Designing a nanobody against a Methylovulum psychrotolerans toxin

The target is a toxin from Methylovulum psychrotolerans, or possibly one domain of it: MGRYLFSNQAAADLADLYCYGYAHHGEQQADAYAESLRQTCHLLADYPLMNRERHEFMPPVHIHHHQQHLIVYRVEFDHIVIVRFLHNRMDIQRHLEDQYDS

The starting nanobody, numbered sequentially along the chain as the target is: QVQLQESGGGLEQPGGSLRLSCATSGVSVSRGFIGWYRQAPGKQRELVATFVGRVLPVYADFVEGRFTISRDNAKNTVYLQMNGLRPEDTAVYYCHALVRDSDDRALRHYWGQGTQVTVSS

Co-folded model of the target and the binder:
């Protein structure tokens, strides 16, 4: 059974997207969306290679599309690490580069 | 009035265990974000573990399966069971809630005063 863990940035991303959804769509929809993300993170942990590894990023990552967001993750031997939750319109390259020392 | 009161910190040896408690009032521990952050000297406050709405808990990667967040709805309390403690876990641990202001669609951040955890080197 696969496990998933969150980077600090992914946890901050989750808080931000929850606040945004709450403000624009209310608590019920924010909770439902968060639950759908959780269920998808479980799916990715069970089938980590369902998305191809993207070598155009450094380090390489996997990217899964989930409604309004991209779930960016890396695959470890016995679990995955959710690296970011990015909105679909974000510049993936620029936001992944912000993880290093800034 | 939302109030968060942490307890259970202290001095421990490497490999030891502590259980932190956060007694809450004015907020339900079964809704919104509620969980734990920590801040070591000279570092930014960082997530340790949190509940997100009714979904399962979310853990930071450095936890590595050593900590478990839980809640007791009857006591309106959130817990952090910390096992396998390491010197790098030394920090002030804060209870955090992100909850709705009563008449507003906006969420507000609430923080406890913190409880010191020290793991000897």
């Amino acid at each position: 059974m696969g496990r998933y863990l969150f980077s600090n940035q992914a946890a901050a991303d989750l808080a931000d997207l929850y606040c945004y959804g709450y403000a624009h769509h209310g608590e019920q929809q924010a909770d439902a969306y968060a639950e759908s993300l959780r269920q998808t993170c479980h799916l990715l942990a069970d089938y980590p290679l369902m998305n191809r590894e993207r070598h155009e990023f450094m380090p390489p990552v996997h990217i899964h599309h989930h409604q309004q967001h991209l779930i960016v993750y890396r695959v470890e031997f016995d679990h995955i690490v959710i690296v970011r939750f990015l909105h679909n319109r974000m510049d993936i390259q620029r936001h992944l580069e912000d993880q290093y020392d800034s | 009035q939302v109030q968060l009161q942490e307890s259970g910190g202290g001095l421990e040896q490497p490999g030891g265990s502590l259980r932190l408690s956060c007694a809450t009032s004015g907020v339900s521990v079964s809704r919104g974000f509620i969980g734990w952050y920590r801040q070591a000297p000279g570092k930014q406050r960082e997530l340790v573990a949190t509940f997100v709405g009714r979904v399962l808990p979310v853990y930071a990667d450095f936890v590595e399966g050593r900590f478990t967040i839980s809640r007791d709805n009857a006591k309106n309390t959130v817990y952090l069971q910390m096992n396998g403690l390491r010197p790098e876990d030394t920090a002030v641990y804060y209870c955090h809630a992100l909850v709705r202001d009563s008449d507003d669609r906006a969420l507000r951040h609430y923080w406890g005063q913190g409880t010191q955890v020290t793991v000897s080197s």

All structures here are predicted, and every shift in binding is a model's judgment of the interface, not a measurement.

The starting nanobody is the first baseline. What happens on changing its valine 55 to leucine, tyrosine 59 to serine and arginine 100 to phenylalanine? Val55 in CDR2 rests against the target's Glu35, Tyr59 shares a backbone hydrogen bond with the target's Phe6, and Arg100 in CDR3 lies against the target's Tyr22. Computed binding goes down, and the baseline stays. The model cannot place this design reliably, so no change can be singled out.

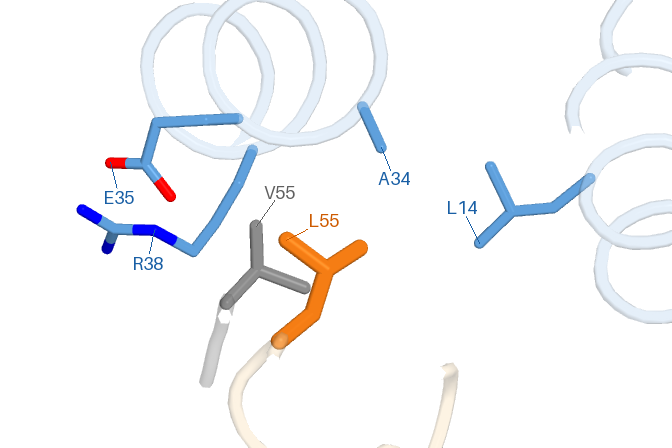
Valine 55 to leucine near the target's Leu14, Ala34, Glu35 and Arg38, with the old side chain gray, the new one orange and target residues blue. Throughout, dashed lines are the polar contacts of just the one model drawn; a bond that most other predictions lack is treated as absent in the text.

Neither Pro57 in CDR2 nor Ala106 in CDR3 has a steady contact with the target. What comes of changing proline 57 to isoleucine and alanine 106 to isoleucine? Computed binding goes up sharply, and this design becomes the baseline. Ile57 only grazes the target's Tyr4 and Ile106 has no lasting partner, but elsewhere the binder's Leu47, Asp61 and Arg105 gain contacts with the target's Asn8, Val81 and Tyr22, respectively. The effect seems indirect. Removing proline may let CDR2 settle better, though either change could be responsible.

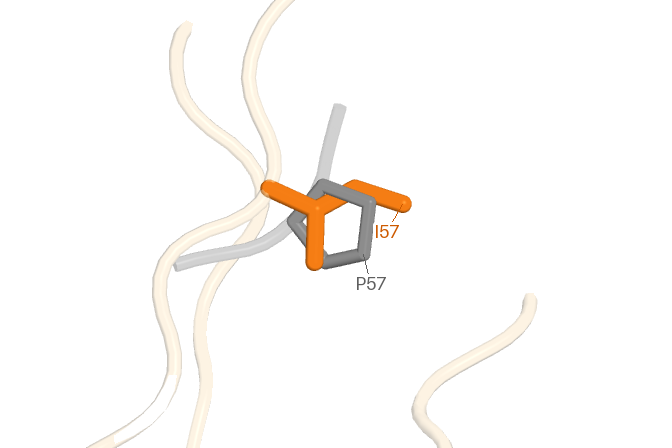
Proline 57 to isoleucine, with no target residue near enough to be drawn.

How does the baseline respond to arginine 54 to aspartate with arginine 105 to phenylalanine? Its Arg54 forms salt bridges with the target's Glu27 and Asp31, while Arg105 lies against the target's Tyr22 and Ala23. Computed binding goes far down, and both changes are dropped. No dependable complex emerges. Putting a negative charge beside two acidic residues is a plausible cause, but it is not tested alone.

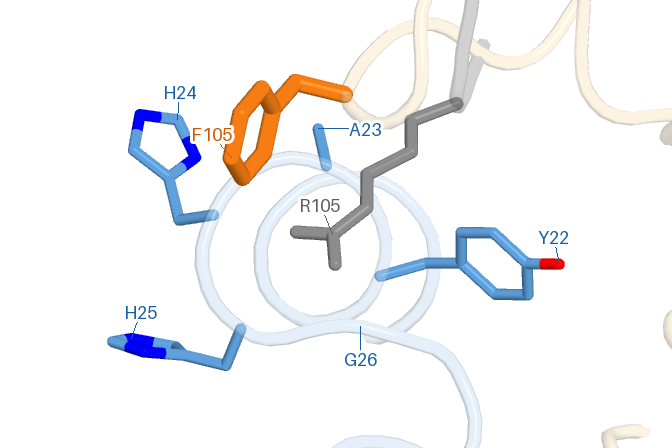
Arginine 105 to phenylalanine beside the target's Tyr22, Ala23 and His24.

In CDR1, Phe33 covers Leu14, Ala15 and Tyr18 on a target helix. What does phenylalanine 33 to asparagine do? It sends computed binding steeply down, so Phe33 stays. The model loses any firm placement, probably because a small polar amide cannot stand in for a broad ring on this hydrophobic patch.

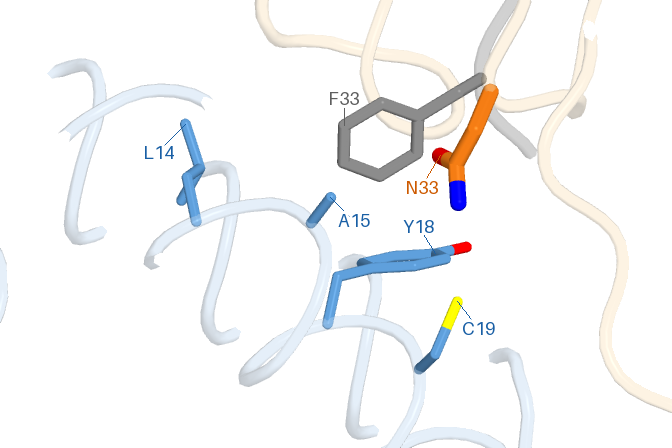
Phenylalanine 33 to asparagine, with the target's Leu14, Ala15, Tyr18 and Cys19.

Suppose a design combines valine 55 to tyrosine, leucine 56 to alanine and arginine 105 to isoleucine. The old residues touch the target's Glu35, its Arg38, and its Tyr22 and Ala23, respectively. Which way does it move? Computed binding goes down a long way, and the baseline holds. The docking is too uncertain to read. Tyr55 may crowd the helix and Ala56 may leave a gap, but the effects cannot be separated.

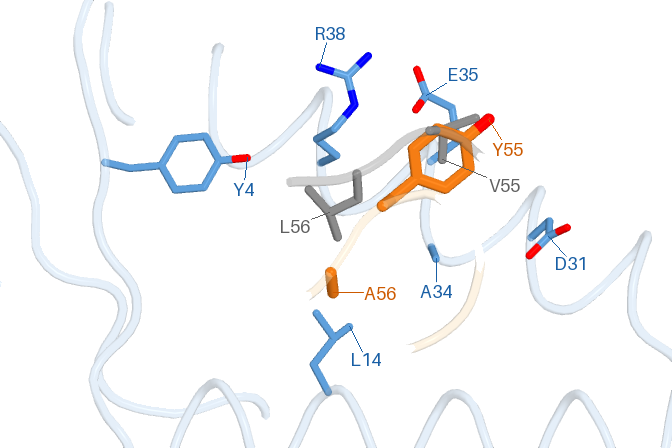
Valine 55 to tyrosine and leucine 56 to alanine near the target's Leu14, Ala34, Glu35 and Arg38.

What about leucine 56 to methionine alone, where the leucine leans on the target's Arg38? Computed binding goes up, giving a new baseline. Met56 keeps Arg38 and also reaches the target's Leu14 and Ala34. Its longer, unbranched chain can likely bend into nonpolar space that leucine leaves unfilled.

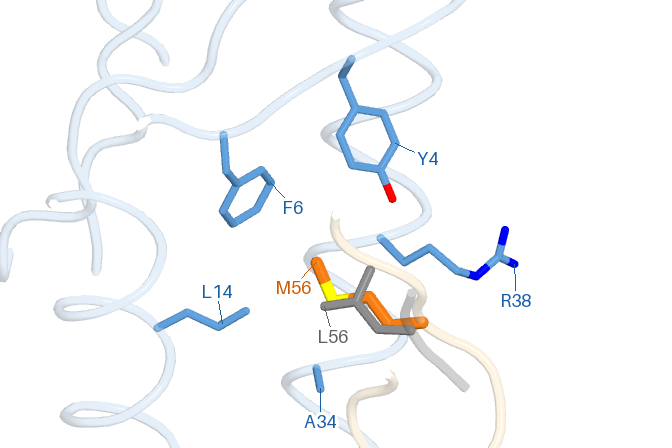
Leucine 56 to methionine among the target's Tyr4, Phe6, Leu14, Ala34 and Arg38.

The binder's Val52 now touches the target's Tyr18, Arg100 lies against and hydrogen bonds to the target's Tyr22, and Arg105 meets the target's Ala23. What follows from valine 52 to glutamine, arginine 100 to serine and arginine 105 to asparagine? Computed binding goes down heavily, and none is kept. The model finds no convincing arrangement. All three changes offer less nonpolar surface to the same helix, which may explain their joint cost.

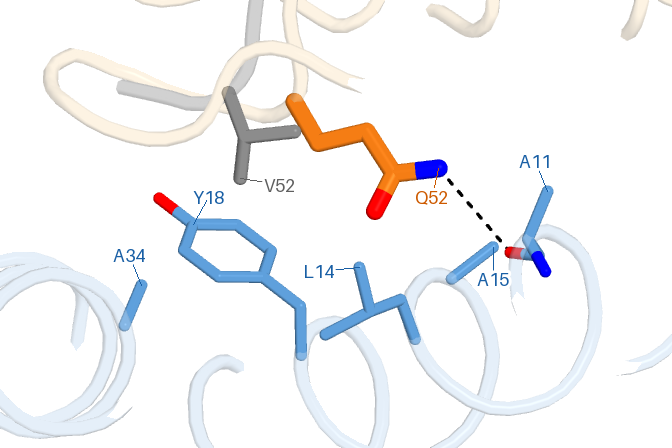
Valine 52 to glutamine near the target's Leu14, Ala15 and Tyr18.

How does a design fare with phenylalanine 33 to arginine, valine 52 to isoleucine and valine 58 to tyrosine? Phe33 sits on the target's Leu14, Ala15 and Tyr18, Val52 on its Tyr18, and Val58 on its Phe6. Down goes computed binding, by a wide margin, and the baseline is unchanged. There is no trustworthy structure to inspect. A charge on the hydrophobic patch is a natural suspect, given the asparagine result at 33, though the other changes may contribute.

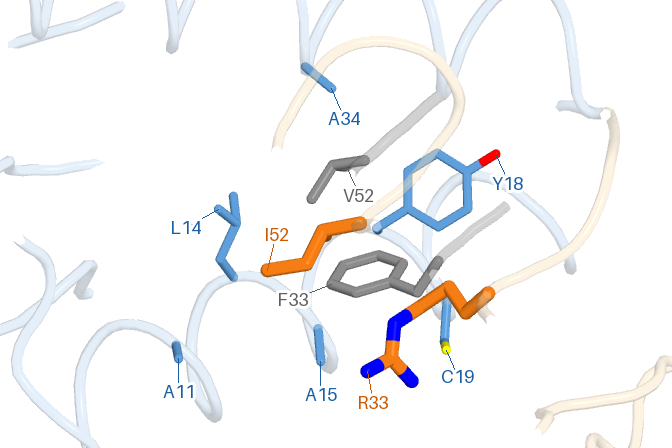
Phenylalanine 33 to arginine and valine 52 to isoleucine facing the target's Leu14, Ala15 and Tyr18.

Consider arginine 31 to lysine, glycine 53 to lysine and valine 55 to isoleucine. Arg31 in CDR1 has a salt bridge to the target's Glu27, Gly53 just brushes the target's Asp31, and Val55 touches the target's Glu35. What is the net effect? Computed binding goes up, and all three enter the baseline. Lys31 has no steady partner, but Lys53 forms salt bridges with Glu27 and Asp31, and both lies against and hydrogen bonds to the target's Tyr18. Ile55 spreads over the target's Asp31, Ala34, Glu35 and Arg38. The binder's Met56 trades the target's Leu14 and Ala34 for Tyr4 and Phe6, and Val52 leaves Tyr18. The new contacts at 53 and 55 probably outweigh the losses, though this design cannot divide the credit.

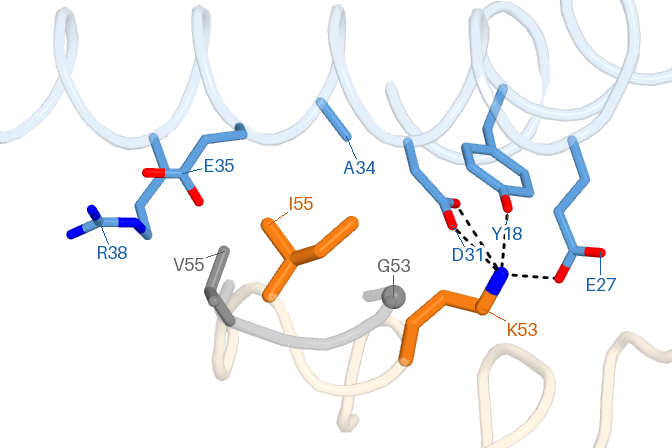
Valine 55 to isoleucine and glycine 53 to lysine, with the target's Tyr18, Glu27, Asp31 and Glu35.

In CDR3, Leu107 nestles against the target's Tyr18, Cys19 and Tyr22. What does leucine 107 to phenylalanine bring? Computed binding stays about level, and the baseline keeps leucine. Phe107 touches the same three residues, with minor rearrangements in CDR2. Either large hydrophobic side chain appears to cover this patch adequately.

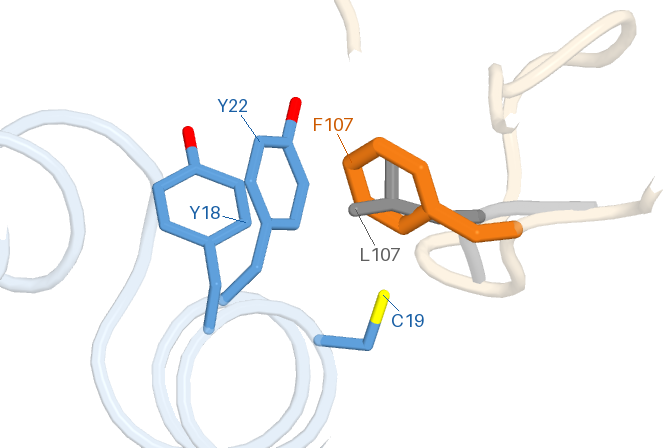
Leucine 107 to phenylalanine against the target's Tyr18, Cys19 and Tyr22.

What if CDR3 takes leucine 98 to asparagine, arginine 105 to phenylalanine and leucine 107 to glycine? Leu98 touches the target's Cys19, Arg105 its Tyr22 and Ala23, and Leu107 its Tyr18, Cys19 and Tyr22. Computed binding goes well down, so the design is set aside. Asn98 and Gly107 hold no steady contacts, and Phe105 keeps only Ala23. The binder's Arg100 picks up Cys19, but Phe33 loses the target's Leu14. Stripping two leucines from the hydrophobic helix face is the likeliest cause.

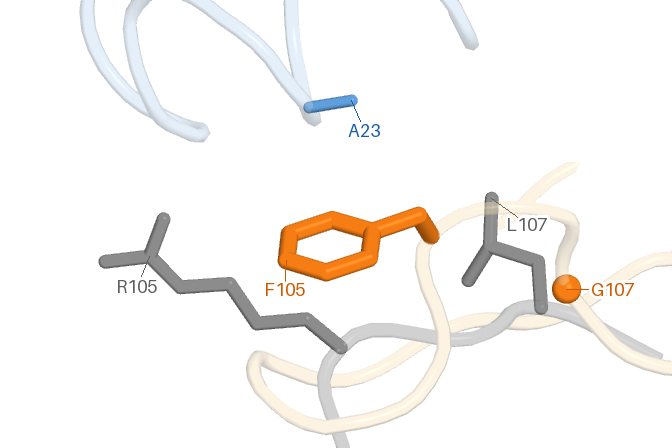
Arginine 105 to phenylalanine and leucine 107 to glycine, with the target's Ala23 and the old binder laid onto the new pose.

Lys53 engages the target's Tyr18, Glu27 and Asp31, Ile55 spans its Asp31, Ala34, Glu35 and Arg38, and Arg100 rests on its Tyr22. Where do lysine 53 to glycine, isoleucine 55 to valine and arginine 100 to leucine lead? To a large drop in computed binding, leaving the baseline in place. The binder shifts on the target. Gly53 merely skims Tyr18 and Asp31, Val55 holds only Glu35, and Leu100 still touches Tyr22. Undoing the two CDR2 changes probably matters most, especially as Arg31 is no longer there to pair with Glu27.

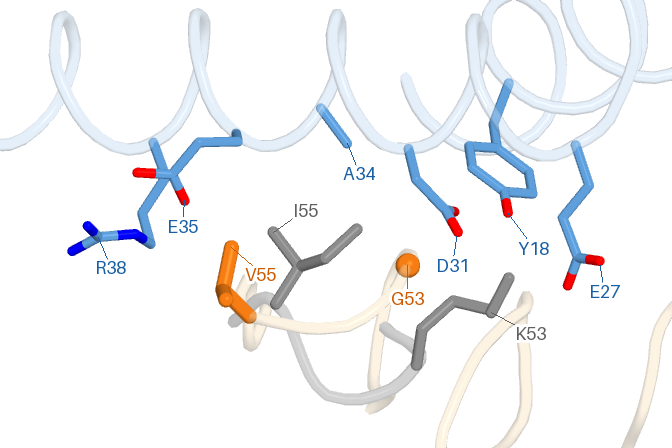
Isoleucine 55 to valine and lysine 53 to glycine near the target's Tyr18, Glu27, Asp31 and Glu35.

What is the effect of lysine 53 to tyrosine by itself, at the residue linking the target's Tyr18, Glu27 and Asp31? Computed binding goes down sharply, and lysine stays. Tyr53 hydrogen bonds to Glu27 and lies against both acidic residues, but the salt bridges and Tyr18 contacts disappear. The binder's Met56 also lets go of the target's Tyr4 and Phe6. A neutral hydrogen bond seems a poor substitute for a positive charge here.

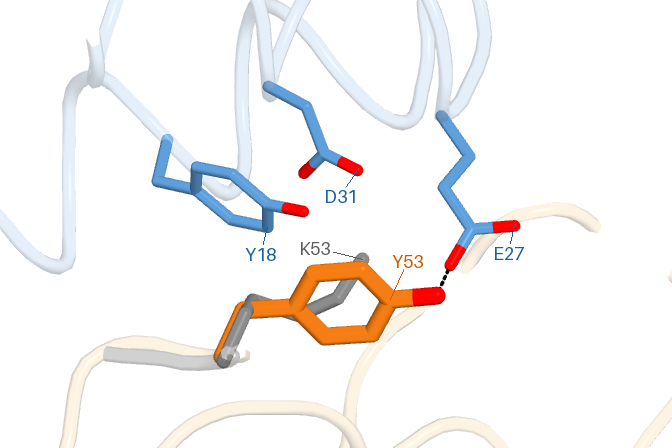
Lysine 53 to tyrosine, with the target's Tyr18, Glu27 and Asp31.

Phe33 still covers the target's Leu14, Ala15 and Tyr18. How does phenylalanine 33 to asparagine play out on the present baseline? Once more computed binding goes far down, and the change is discarded. Asn33 makes only glancing contact with Tyr18, while the binder's Lys53 loses Tyr18 and Met56 loses the target's Tyr4. The ring apparently both covers the patch and helps seat CDR2.

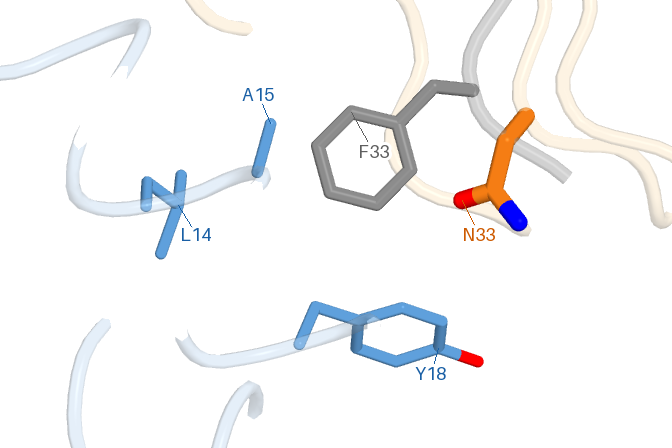
Phenylalanine 33 to asparagine beside the target's Leu14, Ala15 and Tyr18.

What results from arginine 100 to lysine, arginine 105 to tryptophan and leucine 107 to isoleucine? All three old residues touch the target's Tyr22, with Arg105 also reaching Ala23 and Leu107 reaching Tyr18 and Cys19. Computed binding goes down steeply, and the baseline remains. The model cannot settle on a complex, so contacts offer no explanation. Two of the changes look conservative, but similar chemistry does not guarantee a similar fit.

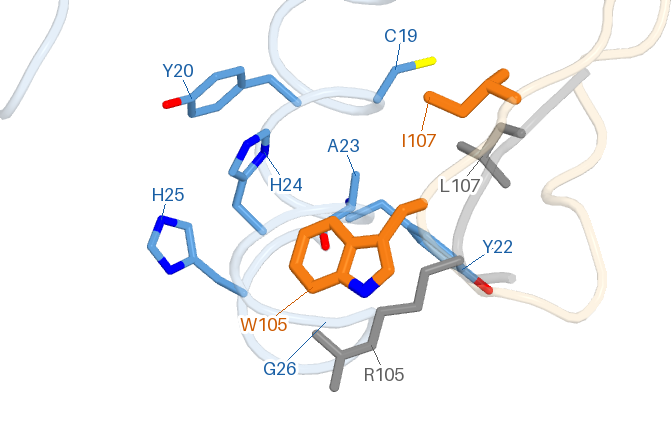
Leucine 107 to isoleucine and arginine 105 to tryptophan near the target's Cys19, Tyr22 and Ala23, with the variant laid onto the earlier design's pose.

Ile55 lies along the target's Asp31, Ala34, Glu35 and Arg38. What does isoleucine 55 to methionine do? Computed binding goes down a great deal, so isoleucine is retained. Met55 still touches the first three and makes a backbone hydrogen bond to Arg38, yet its neighbor Met56 loses the target's Tyr4 and Phe6. Isoleucine branches close to the backbone, which may brace the loop in a way flexible methionine cannot.

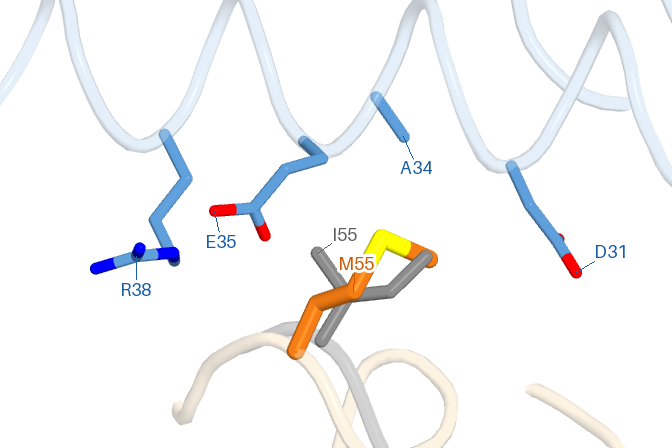
Isoleucine 55 to methionine along the target's Asp31, Ala34, Glu35 and Arg38.

And isoleucine 55 to leucine, at that same stretch of helix, paired with arginine 105 to asparagine, where the arginine touches the target's Tyr22 and Ala23? The pair takes computed binding far down and is not adopted. Asn105 preserves both contacts. Leu55 keeps only the target's Asp31 plus a backbone hydrogen bond to Arg38, and Met56 again leaves the target's Tyr4 and Phe6. The resemblance to the methionine result points to shape at 55, although Asn105 may share the cost.

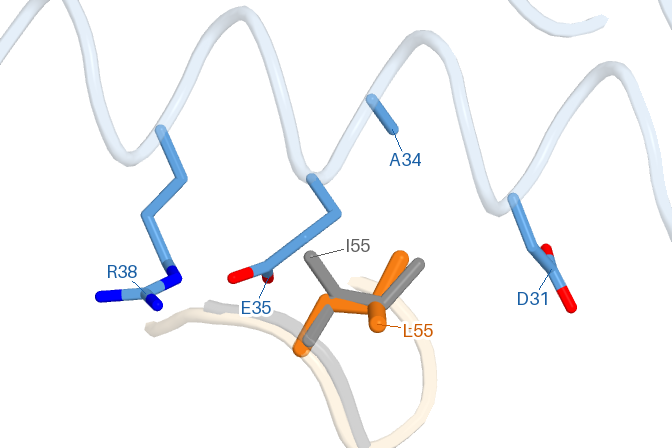
Isoleucine 55 to leucine along the target's Asp31, Ala34, Glu35 and Arg38.

How does arginine 105 to proline fare alone, given the arginine's contacts with the target's Tyr22 and Ala23? Computed binding hardly moves, and the baseline keeps arginine. Pro105 holds Tyr22 and gives up Ala23. Neither charge nor length seems essential here, which suggests that earlier losses involving 105 may owe more to the accompanying changes.

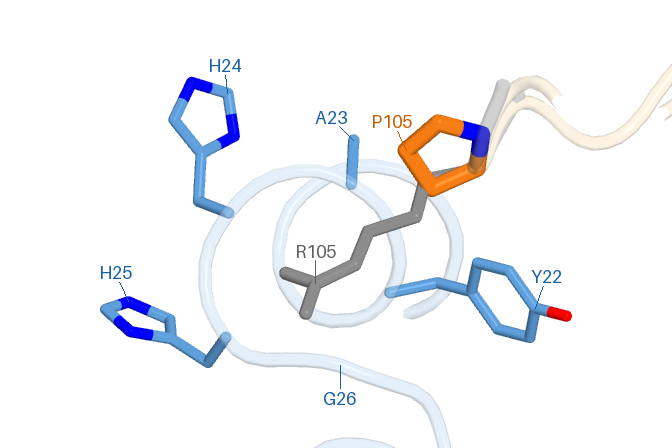
Arginine 105 to proline beside the target's Tyr22, Ala23 and His24.

What happens with lysine 53 to serine, at the residue that meets the target's Tyr18 and pairs with its Glu27 and Asp31? Computed binding goes down markedly, and Lys53 remains. Ser53 has no lasting contact. The binder's Lys31 takes over a salt bridge to Glu27, but Ile55 loses the target's Asp31 and Ala34, and Met56 loses its Tyr4. Together with glycine and tyrosine, this suggests that the site calls for both reach and positive charge.

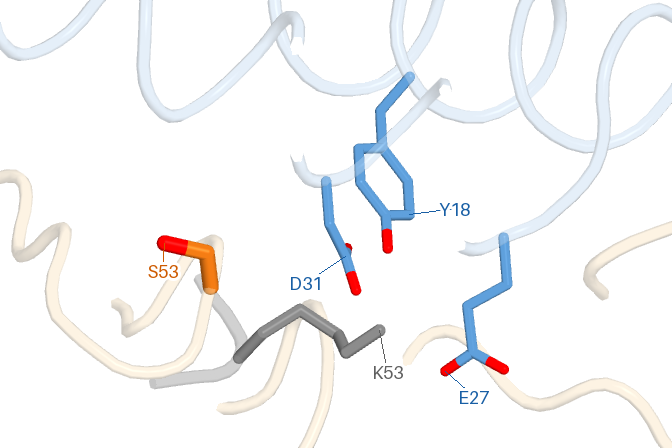
Lysine 53 to serine, with the target's Tyr18, Glu27 and Asp31.

The best design carries arginine 31 to lysine, glycine 53 to lysine, valine 55 to isoleucine, leucine 56 to methionine, proline 57 to isoleucine and alanine 106 to isoleucine. Its computed binding is far above the start, and its interface is confidently modelled.

Its sequence is: QVQLQESGGGLEQPGGSLRLSCATSGVSVSKGFIGWYRQAPGKQRELVATFVKRIMIVYADFVEGRFTISRDNAKNTVYLQMNGLRPEDTAVYYCHALVRDSDDRILRHYWGQGTQVTVSS

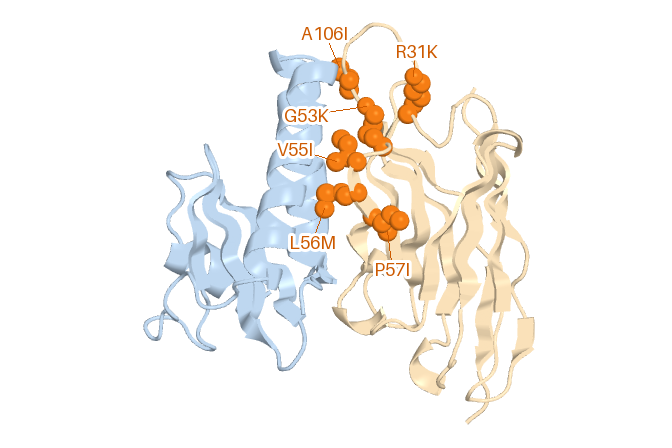
The whole final complex, with the target pale blue, the binder pale orange and side chains that differ from the start as orange spheres.

The predictions favor a binder that covers the target's helix face from Leu14 to Tyr22 with large hydrophobic side chains: phenylalanine at 33, leucine at 98, and leucine or phenylalanine at 107. Arg100 adds contact with the target's Tyr22, while 105 tolerates proline. The target's acidic Glu27 and Asp31 are best met by a long, positive lysine at 53, with the binder's Arg54 left in place.

Along the target's Asp31 to Arg38, the predictions prefer isoleucine at 55, followed by methionine at 56 reaching toward the target's Tyr4 and Phe6. That strand is also held by the binder's Val58 and the backbones of Tyr59 and Asp61, while Asp61 pairs with the target's Arg74 and Leu47 meets its Asn8 and Ala11. Isoleucines at 57 and 106 are favored as a pair despite little direct contact. The predictions argue against polar residues at 33, neutral ones at 53, methionine and probably leucine at 55, and removing the CDR3 leucines together.